Client: What is the target, and where does the binder sit on it?

Consultant: It is a mycothiol-dependent enzyme of the maleylpyruvate isomerase family, from Actinomycetota. A 63-residue helical minibinder lies against a strand, a neighbouring helix and several loops. All structures and binding effects here are inferred by computation, not observed.

Client: The target sequence is: MSEQPSIDATRLTTGQYLAHLDADLDATLAAATDLSAPVPGCPEWTVNHLLSHLVGVYRHKVAAFDMGASPELKSGSWGDIAKDADVREVLRHEYARLRDRLGARDADSPAWTWWPAEQTAGFWYRRMAQETAVHRWDAESAVSGPEGARPIDADLASDGIDEMLGWLTIPWDDDEQPEAEGHTVAIATDGHAWTVSLHPTVVFVTSGSADAQAMLAGPASALLLRMWGRPGDHGVTAEGDTLALDLLRRRLAALSS

The starting binder is: DLYELYLKVKKVYKGNKEVLTLFTHYYSRNYDLVKIYEEIKEENPELSEEEAIKKFIEFLKTL

Co-folded model of the target and the binder:
Amino acid sequence: MSEQPSIDATRLTTGQYLAHLDADLDATLAAATDLSAPVPGCPEWTVNHLLSHLVGVYRHKVAAFDMGASPELKSGSWGDIAKDADVREVLRHEYARLRDRLGARDADSPAWTWWPAEQTAGFWYRRMAQETAVHRWDAESAVSGPEGARPIDADLASDGIDEMLGWLTIPWDDDEQPEAEGHTVAIATDGHAWTVSLHPTVVFVTSGSADAQAMLAGPASALLLRMWGRPGDHGVTAEGDTLALDLLRRRLAALSS
Amino acid sequence: DLYELYLKVKKVYKGNKEVLTLFTHYYSRNYDLVKIYEEIKEENPELSEEEAIKKFIEFLKTL
């Protein structure tokens, strides 16, 4: 029996993350035909807001790479677009800058991140690919509805589930869910599984299938979208202990706020 | 029990989120944290519980 620790079984290579980033950015721009259209996944946003948001994300990360440190979040609006500029052209320009910074670095290259366990460029390859993939889906859903937006690639979506579940493990300051008594939820896609344990001030996650009080399962893209509160979660099933599922739902919703 | 160990770490580090996130992160990567902690105690029987917890966290930082 192997006693080896798990090493991010869903992680993609830097080449795979870059290929997804290139394709998803191109698709985002191609879908951005009506800047005033509402975005189903972010109902308070128009497509213009979605693109401006991505501009801000990319500018912030370029600055983080250039500084080797966390840029000041309050110094201004990273997503500001000049009055006479085309947000689509600005986004393409800022993506080229981000891609240049990522591509100059191997996954193990030192880089500032806000994640204590991973202070390398590999963290940002993953985070940028995941950010861009979900917003590519958002852009397409604004044109064709949630039913018409292409699924997120299954391997990328499985990786996104793992990333998001890792964020659930960030501890709380106070009892957030006092009714949580170690309730368990299994989360499963084709090829990947996680077990979540919900406690009053913390969530534990581990990879692999285990007996759990409840299960949330489905195709990877639909499951990831469900976890982000997006419409378009066809084929996701939720079975078992309803309190366990509700505790998980509330924790996931807190990540989105 | 894992939650009991988590609470001990939380007490020793006064709720330091960076330390606690390191704990939950390595658990999520399938490290058997309870076993690791117990081995540290067995190998260092002279340490107080607080000292053993600190040694355990310093070990996690090396991963």
């Amino acid at each position: 029996m192997s006693e080896q620790p798990s090493i991010d079984a869903t992680r993609l290579t830097t080449g795979q993350y870059l290929a997804h980033l290139d394709a998803d950015l191109d698709a985002t721009l191609a879908a951005a035909t009506d800047l005033s259209a509402p975005v189903p996944g972010c109902p308070e946003w128009t497509v213009n807001h979605l693109l401006s948001h991505l501009v801000g994300v990319y500018r912030h990360k370029v600055a983080a790479f250039d500084m080797g440190a966390s840029p000041e979040l309050k110094s201004g609006s990273w997503g500001d677009i000049a009055k006479d500029a085309d947000v689509r052209e600005v986004l393409r320009h800022e993506y080229a800058r981000l891609r240049d910074r990522l591509g100059a670095r191997d996954a193990d290259s030192p880089a500032w991140t806000w994640w204590p366990a991973e202070q390398t460029a590999g963290f940002w390859y993953r985070r940028m690919a995941q950010e861009t993939a979900v917003h590519r889906w958002d852009a397409e859903s604004a044109v064709s509805g949630p039913e018409g937006a292409r699924p997120i690639d299954a391997d990328l979506a499985s990786d996104g589930i793992d990333e998001m579940l890792g964020w659930l493990t960030i501890p709380w300051d106070d009892d957030e869910q006092p009714e949580a008594e170690g309730h368990t939820v299994a989360i499963a896609t084709d090829g990947h599984a996680w077990t979540v344990s919900l406690h009053p001030t913390v969530v534990f996650v581990t990879s692999g299938s285990a007996d759990a009080q409840a299960m949330l399962a489905g195709p990877a893209s639909a499951l990831l979208l469900r976890m982000w509160g997006r419409p378009g979660d066809h084929g996701v099933t939720a079975e078992g202990d309803t309190l366990a599922l509700d505790l998980l739902r509330r924790r996931l919703a807190a990540l989105s706020s | 029990d894992l939650y009991e160990l988590y609470l001990k770490v939380k007490k020793v580090y006064k709720g330091n989120k960076e330390v606690l996130t390191l704990f939950t992160h390595y658990y999520s990567r399938n490290y058997d944290l309870v076993k690791i902690y117990e081995e540290i105690k067995e190998e260092n029987p002279e340490l107080s519980e607080e000292e053993a917890i600190k040694k355990f966290i310093e070990f996690l930082k090396t991963l």

What is the predicted binding consequence of editing the binder with p.Tyr3Ser and p.Lys35Phe?

Consultant: Decline. Tyr3, in the binder's first helix, rests against target His199, Pro200, Val202 and Phe204, a patch serine hardly reaches. Position 35 makes no lasting contact either way, so lost aromatic packing is the likelier cause. The start remains the running best, which only a predicted improvement replaces.

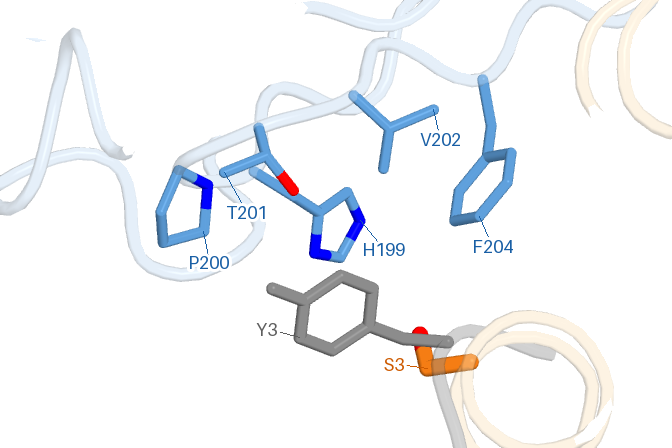
The p.Tyr3Ser edit beside target His199, Pro200, Val202 and Phe204, with the old side chain gray, the new orange and target residues blue. In every panel, a dashed line is a polar contact in that particular model; the text goes by what most predictions agree on, which may be fewer bonds.

Client: Would predicted binding be better or worse after p.Tyr27Glu?

Consultant: Neither, it should be similar. This second-helix tyrosine lies across target Phe204, Val205 and Thr206. Glutamate keeps only Thr206, so the ring seems dispensable.

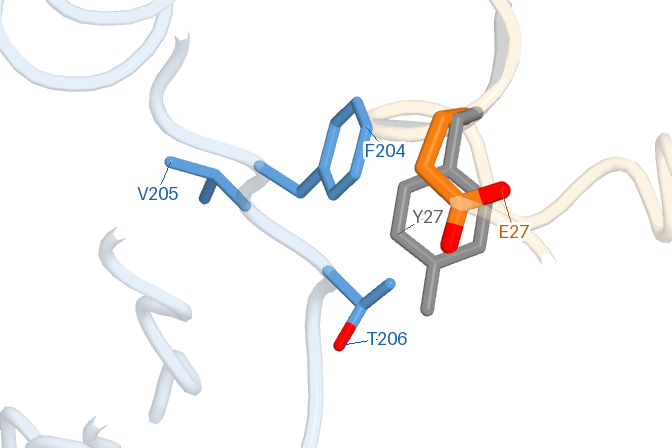
The p.Tyr27Glu edit beside target Phe204, Val205 and Thr206.

Client: Is the p.Asn30Thr variant modelled as a weaker or stronger partner?

Consultant: Apparently neither. This loop asparagine hydrogen-bonds to target Thr206 and Ser207. Threonine gives up both bonds and leans on target Pro5, at no evident net cost.

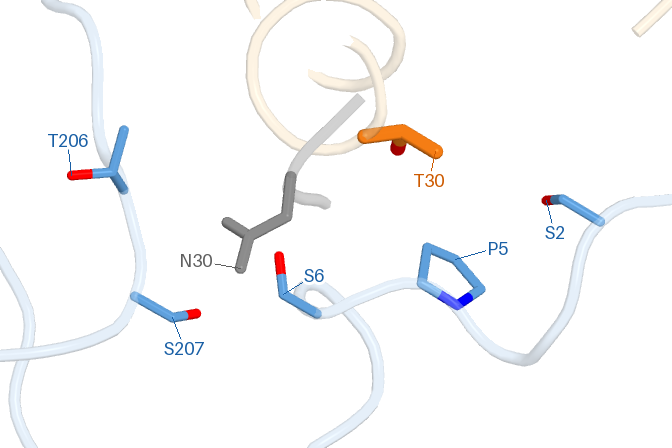
The p.Asn30Thr edit near target Pro5, Ser6, Thr206 and Ser207.

Client: Assume p.Thr24Val and p.Tyr27Gln are introduced. Is binding predicted to drop?

Consultant: No, it's predicted to stay level. In the second helix, valine still touches target Thr169 but lacks the hydroxyl that bonds to it. Glutamine meets target Phe204 and bonds to the Val205 backbone, possibly compensating.

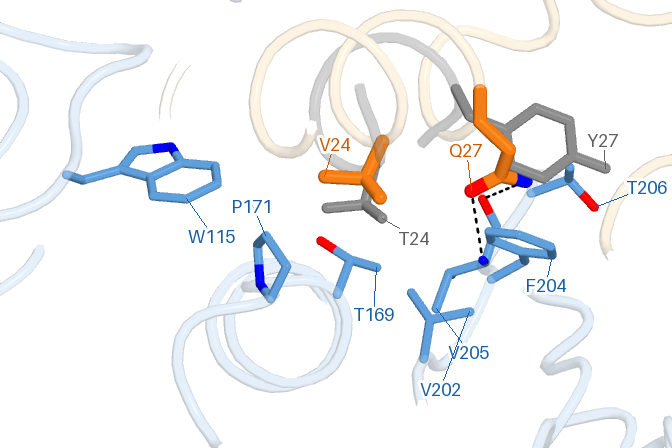
The p.Thr24Val and p.Tyr27Gln edits near target Thr169, Phe204 and Val205.

Client: Does predicted binding survive p.Tyr31His intact?

Consultant: Yes, intact. This loop position loses its contact with target Pro5, while binder Arg29 picks up target Ile7.

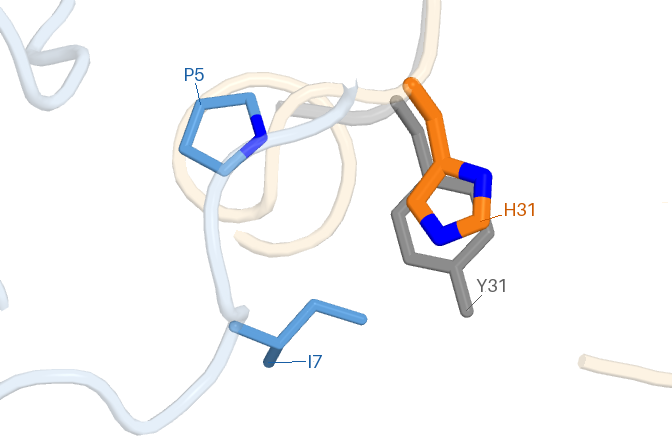
The p.Tyr31His edit beside target Pro5 and Ile7.

Client: What binding change is expected from p.Tyr31Ile with p.Lys35Pro?

Consultant: None. Isoleucine likewise lets go of target Pro5. Proline often strains a helix, but position 35, in the third, has no settled target contact, and the pair shows no penalty.

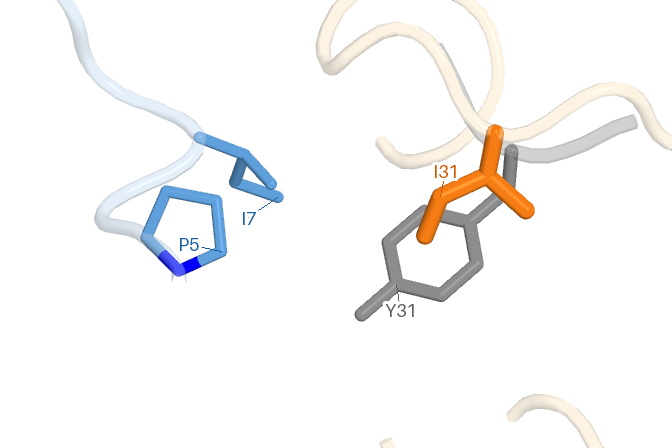
The p.Tyr31Ile edit beside target Pro5 and Ile7.

Client: Is binding expected to be better or worse after p.Leu2Ile and p.His25Tyr?

Consultant: Neither, it should be similar. Both aliphatic side chains at position 2 reach target Phe204. At 25, tyrosine stays against target Ala117 but loses histidine's hydrogen bond to Trp115.

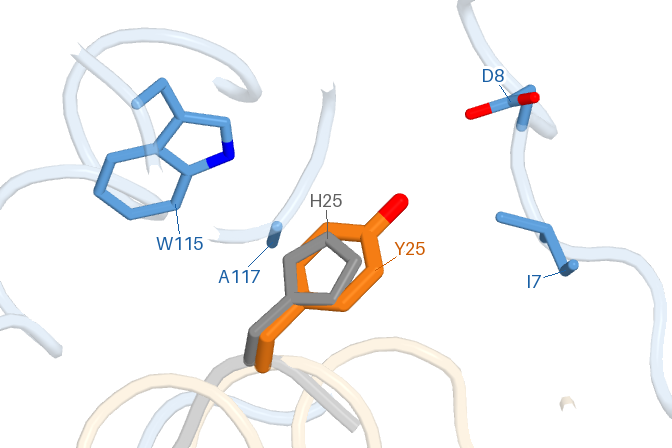
The p.His25Tyr edit beside target Trp115 and Ala117.

Client: Is the p.Ser28Phe variant a weaker or stronger partner?

Consultant: Stronger, the prediction suggests. Serine, late in the second helix, offers a backbone hydrogen bond to target Val205. Phenylalanine nestles among target Asp162, Leu165, Gly166, Trp194, Val205 and Thr206, probably filling a largely nonpolar hollow between helix and strand. This becomes the running best.

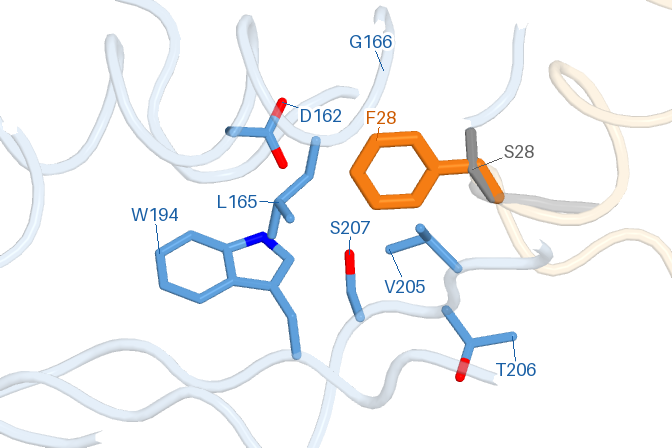
The p.Ser28Phe edit among target Leu165, Gly166, Trp194 and Val205.

Client: Assume p.Glu18Val is added. Is binding predicted to drop?

Consultant: No, it's predicted to hold. Both side chains touch target Pro116 from early in the second helix, so the charge seems unnecessary.

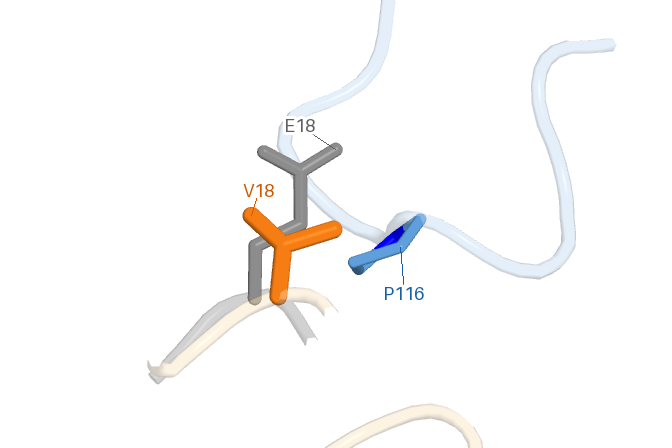
The p.Glu18Val edit beside target Pro116.

Client: Does binding survive p.Glu18Ile with p.Arg29Ala intact?

Consultant: No, it is predicted to weaken sharply, and the binder can no longer be placed reliably. Arg29, ending the second helix, forms salt bridges with target Asp8 and Asp162, which alanine cannot do. Since valine is tolerated at 18, losing arginine is the likelier cause, though this round doesn't isolate it.

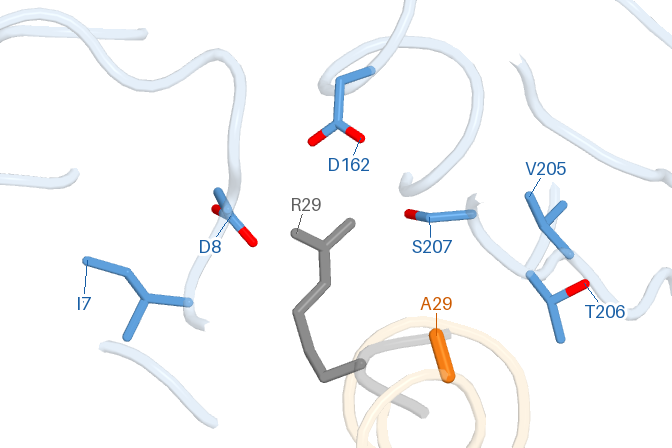
The p.Arg29Ala edit, overlaid on the earlier design's pose, near target Asp8 and Asp162.

Client: Give me a verdict on the predicted effect of p.Phe28Tyr.

Consultant: Decline. The ring keeps most of its neighbours, and tyrosine adds hydrogen bonds to target Asp162 and Trp194. Contacts alone don't explain the loss; perhaps burying a hydroxyl costs more than those bonds repay. Binder Phe28 stays.

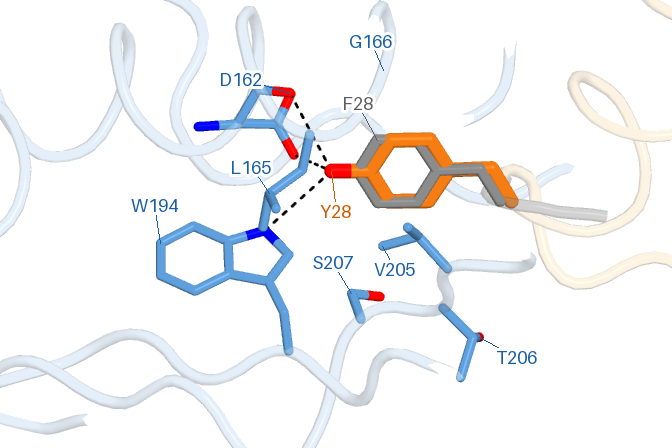
The p.Phe28Tyr edit among target Asp162, Leu165 and Trp194.

Client: Would modelled binding be better or worse after p.Leu22Met?

Consultant: Neither, it should be similar. This second-helix leucine touches target Pro116 and Ala117, whereas methionine holds neither, suggesting that those contacts add little.

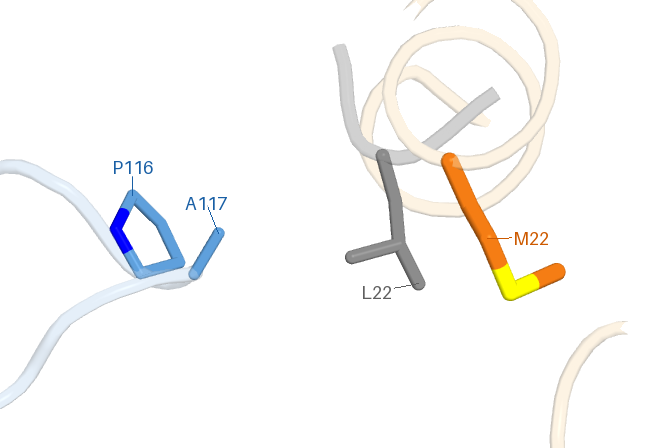
The p.Leu22Met edit beside target Pro116 and Ala117.

Client: Do p.Asn30Gly and p.Phe59Tyr make a weaker or stronger partner?

Consultant: Stronger, by prediction. In the fourth helix, Phe59 has no stable target contact, whereas tyrosine meets target Met1 and hydrogen-bonds to the Ser2 backbone. Position 30 only grazes the target either way, but glycine may let the binder's loop adjust: neighbouring Arg29 gains a bond to the backbone of target Ile7. Neither edit can take sole credit, and both join the running best.

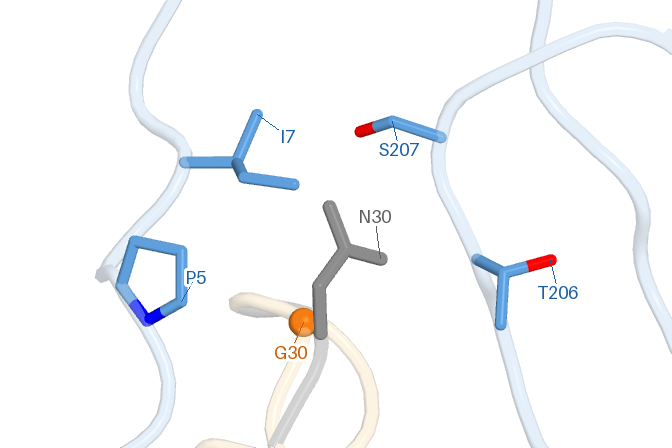
The p.Asn30Gly edit near target Pro5, Ile7, Thr206 and Ser207.

Client: Suppose p.Ile40Val is introduced. Is binding predicted to drop?

Consultant: No, it's predicted to stay level. Although one carbon smaller, valine still reaches target Met1 from the third helix.

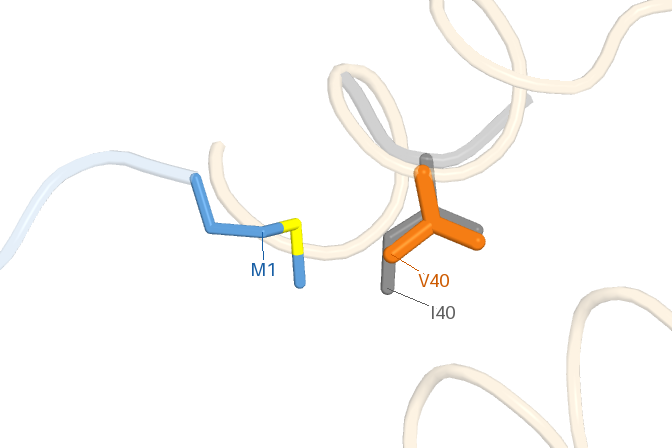
The p.Ile40Val edit beside target Met1.

Client: Does computed binding survive p.His25Ala with p.Glu43Lys?

Consultant: Yes, intact. Alanine touches target Trp115 without histidine's hydrogen bond, and lysine drops glutamate's bond to the target Met1 backbone. Binder Arg29 also shifts, losing its salt bridge to target Asp162 while keeping Asp8 and gaining a bond to the Ala117 backbone.

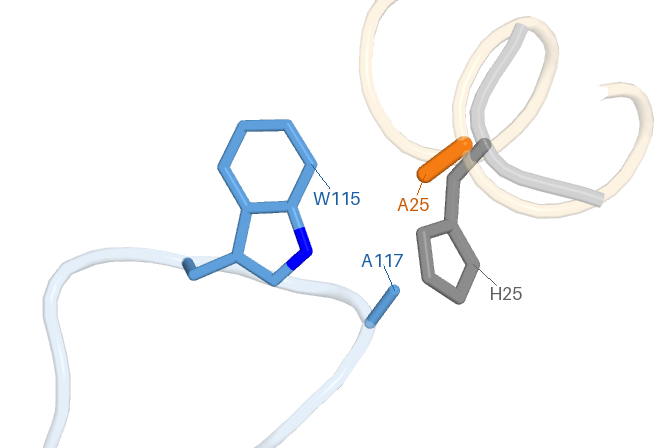
The p.His25Ala edit beside target Trp115 and Ala117.

Client: What binding change is predicted for p.His25Tyr with p.Tyr27Phe?

Consultant: None. Tyrosine at 25 trades the hydrogen bond to target Trp115 for added contact with Gly166. Phenylalanine at 27 covers the same stretch of target strand without needing a hydroxyl.

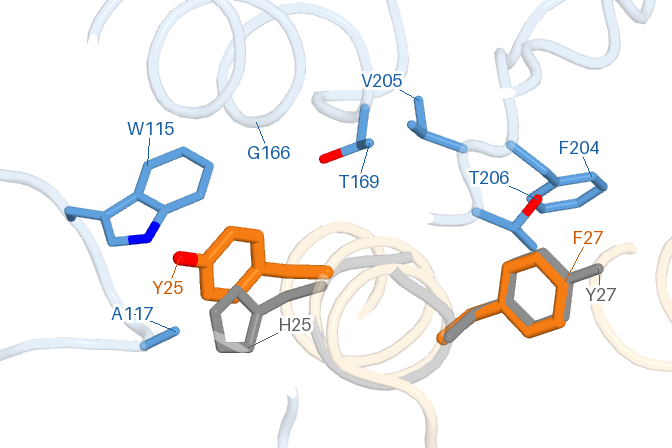
The p.His25Tyr and p.Tyr27Phe edits near target Trp115, Gly166, Phe204 and Thr206.

Client: Would predicted binding be better or worse after p.Arg29Phe and p.Ile40Met?

Consultant: Worse, apparently. Phenylalanine reaches target Pro5 and Ser6 but cannot pair with the charges of Asp8 and Asp162. Methionine loses target Met1, and the binder's second helix sheds some contact with target Trp115 and Pro116. The missing arginine is again a plausible cause, but either edit may contribute.

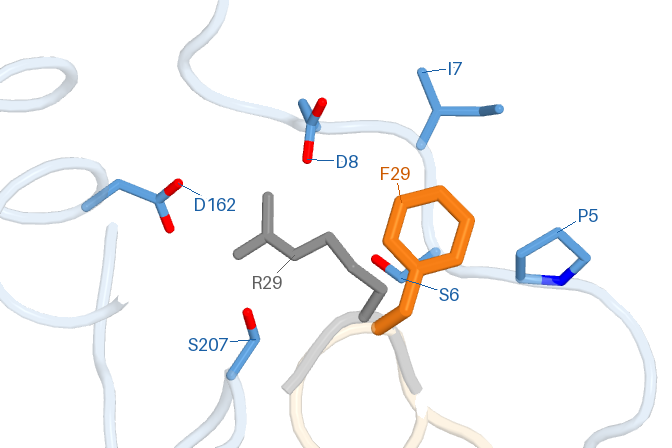
The p.Arg29Phe edit near target Pro5, Ser6, Asp8 and Asp162.

Client: Is the variant with p.Thr21Ser and p.Tyr31Trp modelled as weaker or stronger?

Consultant: Apparently neither. The smaller serine keeps target Trp115 but loses Pro116. Tryptophan stays against target Gln4 and Pro5, without tyrosine's hydrogen bond to the Gln4 backbone.

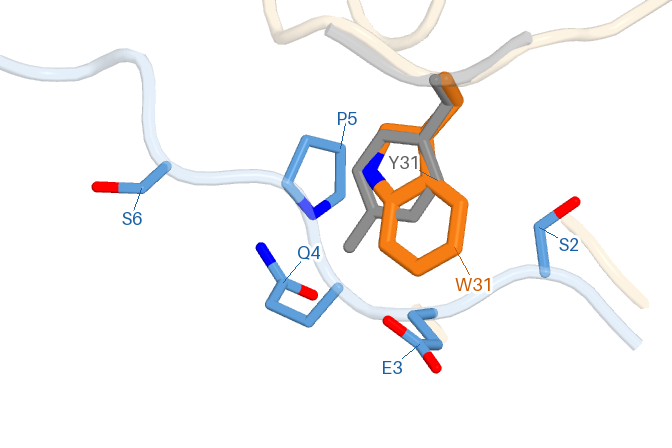
The p.Tyr31Trp edit beside target Gln4, Pro5 and Ser6.

Client: Which design is best overall?

Consultant: The one carrying p.Ser28Phe, p.Asn30Gly and p.Phe59Tyr. It is predicted to bind far better than the start, with a confidently modelled interface. Its sequence is: DLYELYLKVKKVYKGNKEVLTLFTHYYFRGYDLVKIYEEIKEENPELSEEEAIKKFIEYLKTL

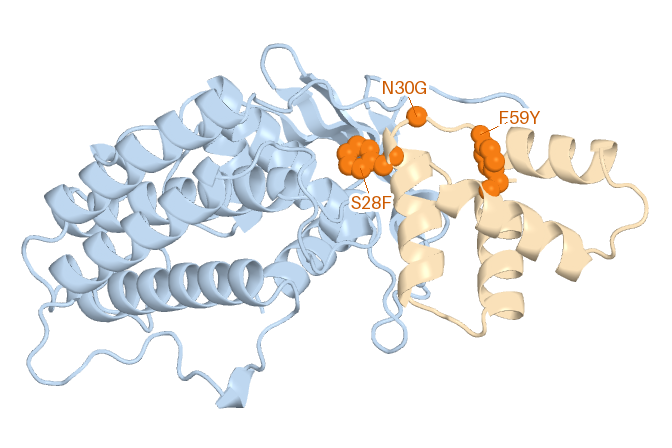
The final complex, with the target pale blue, the binder pale orange and side chains that differ from the start as orange spheres.

Client: So what does this target want from a binder?

Consultant: The predictions favor phenylalanine at binder position 28, against target Leu165, Trp194 and Val205. From paired edits, they also point to arginine at 29, facing target Asp8 and Asp162, and an aromatic ring at 3, over target Pro200, Val202 and Phe204. Glycine at 30 and tyrosine at 59 are favored together, probably for engaging the target's N-terminal tail.

Binder positions 18, 22, 25, 27 and 31 look more forgiving, and several hydrogen bonds come and go without a predicted cost. The changes to avoid, on these predictions, are shrinking the side chain at 3, removing the positive charge at 29, and putting either a small polar residue or a hydroxyl-bearing ring at 28.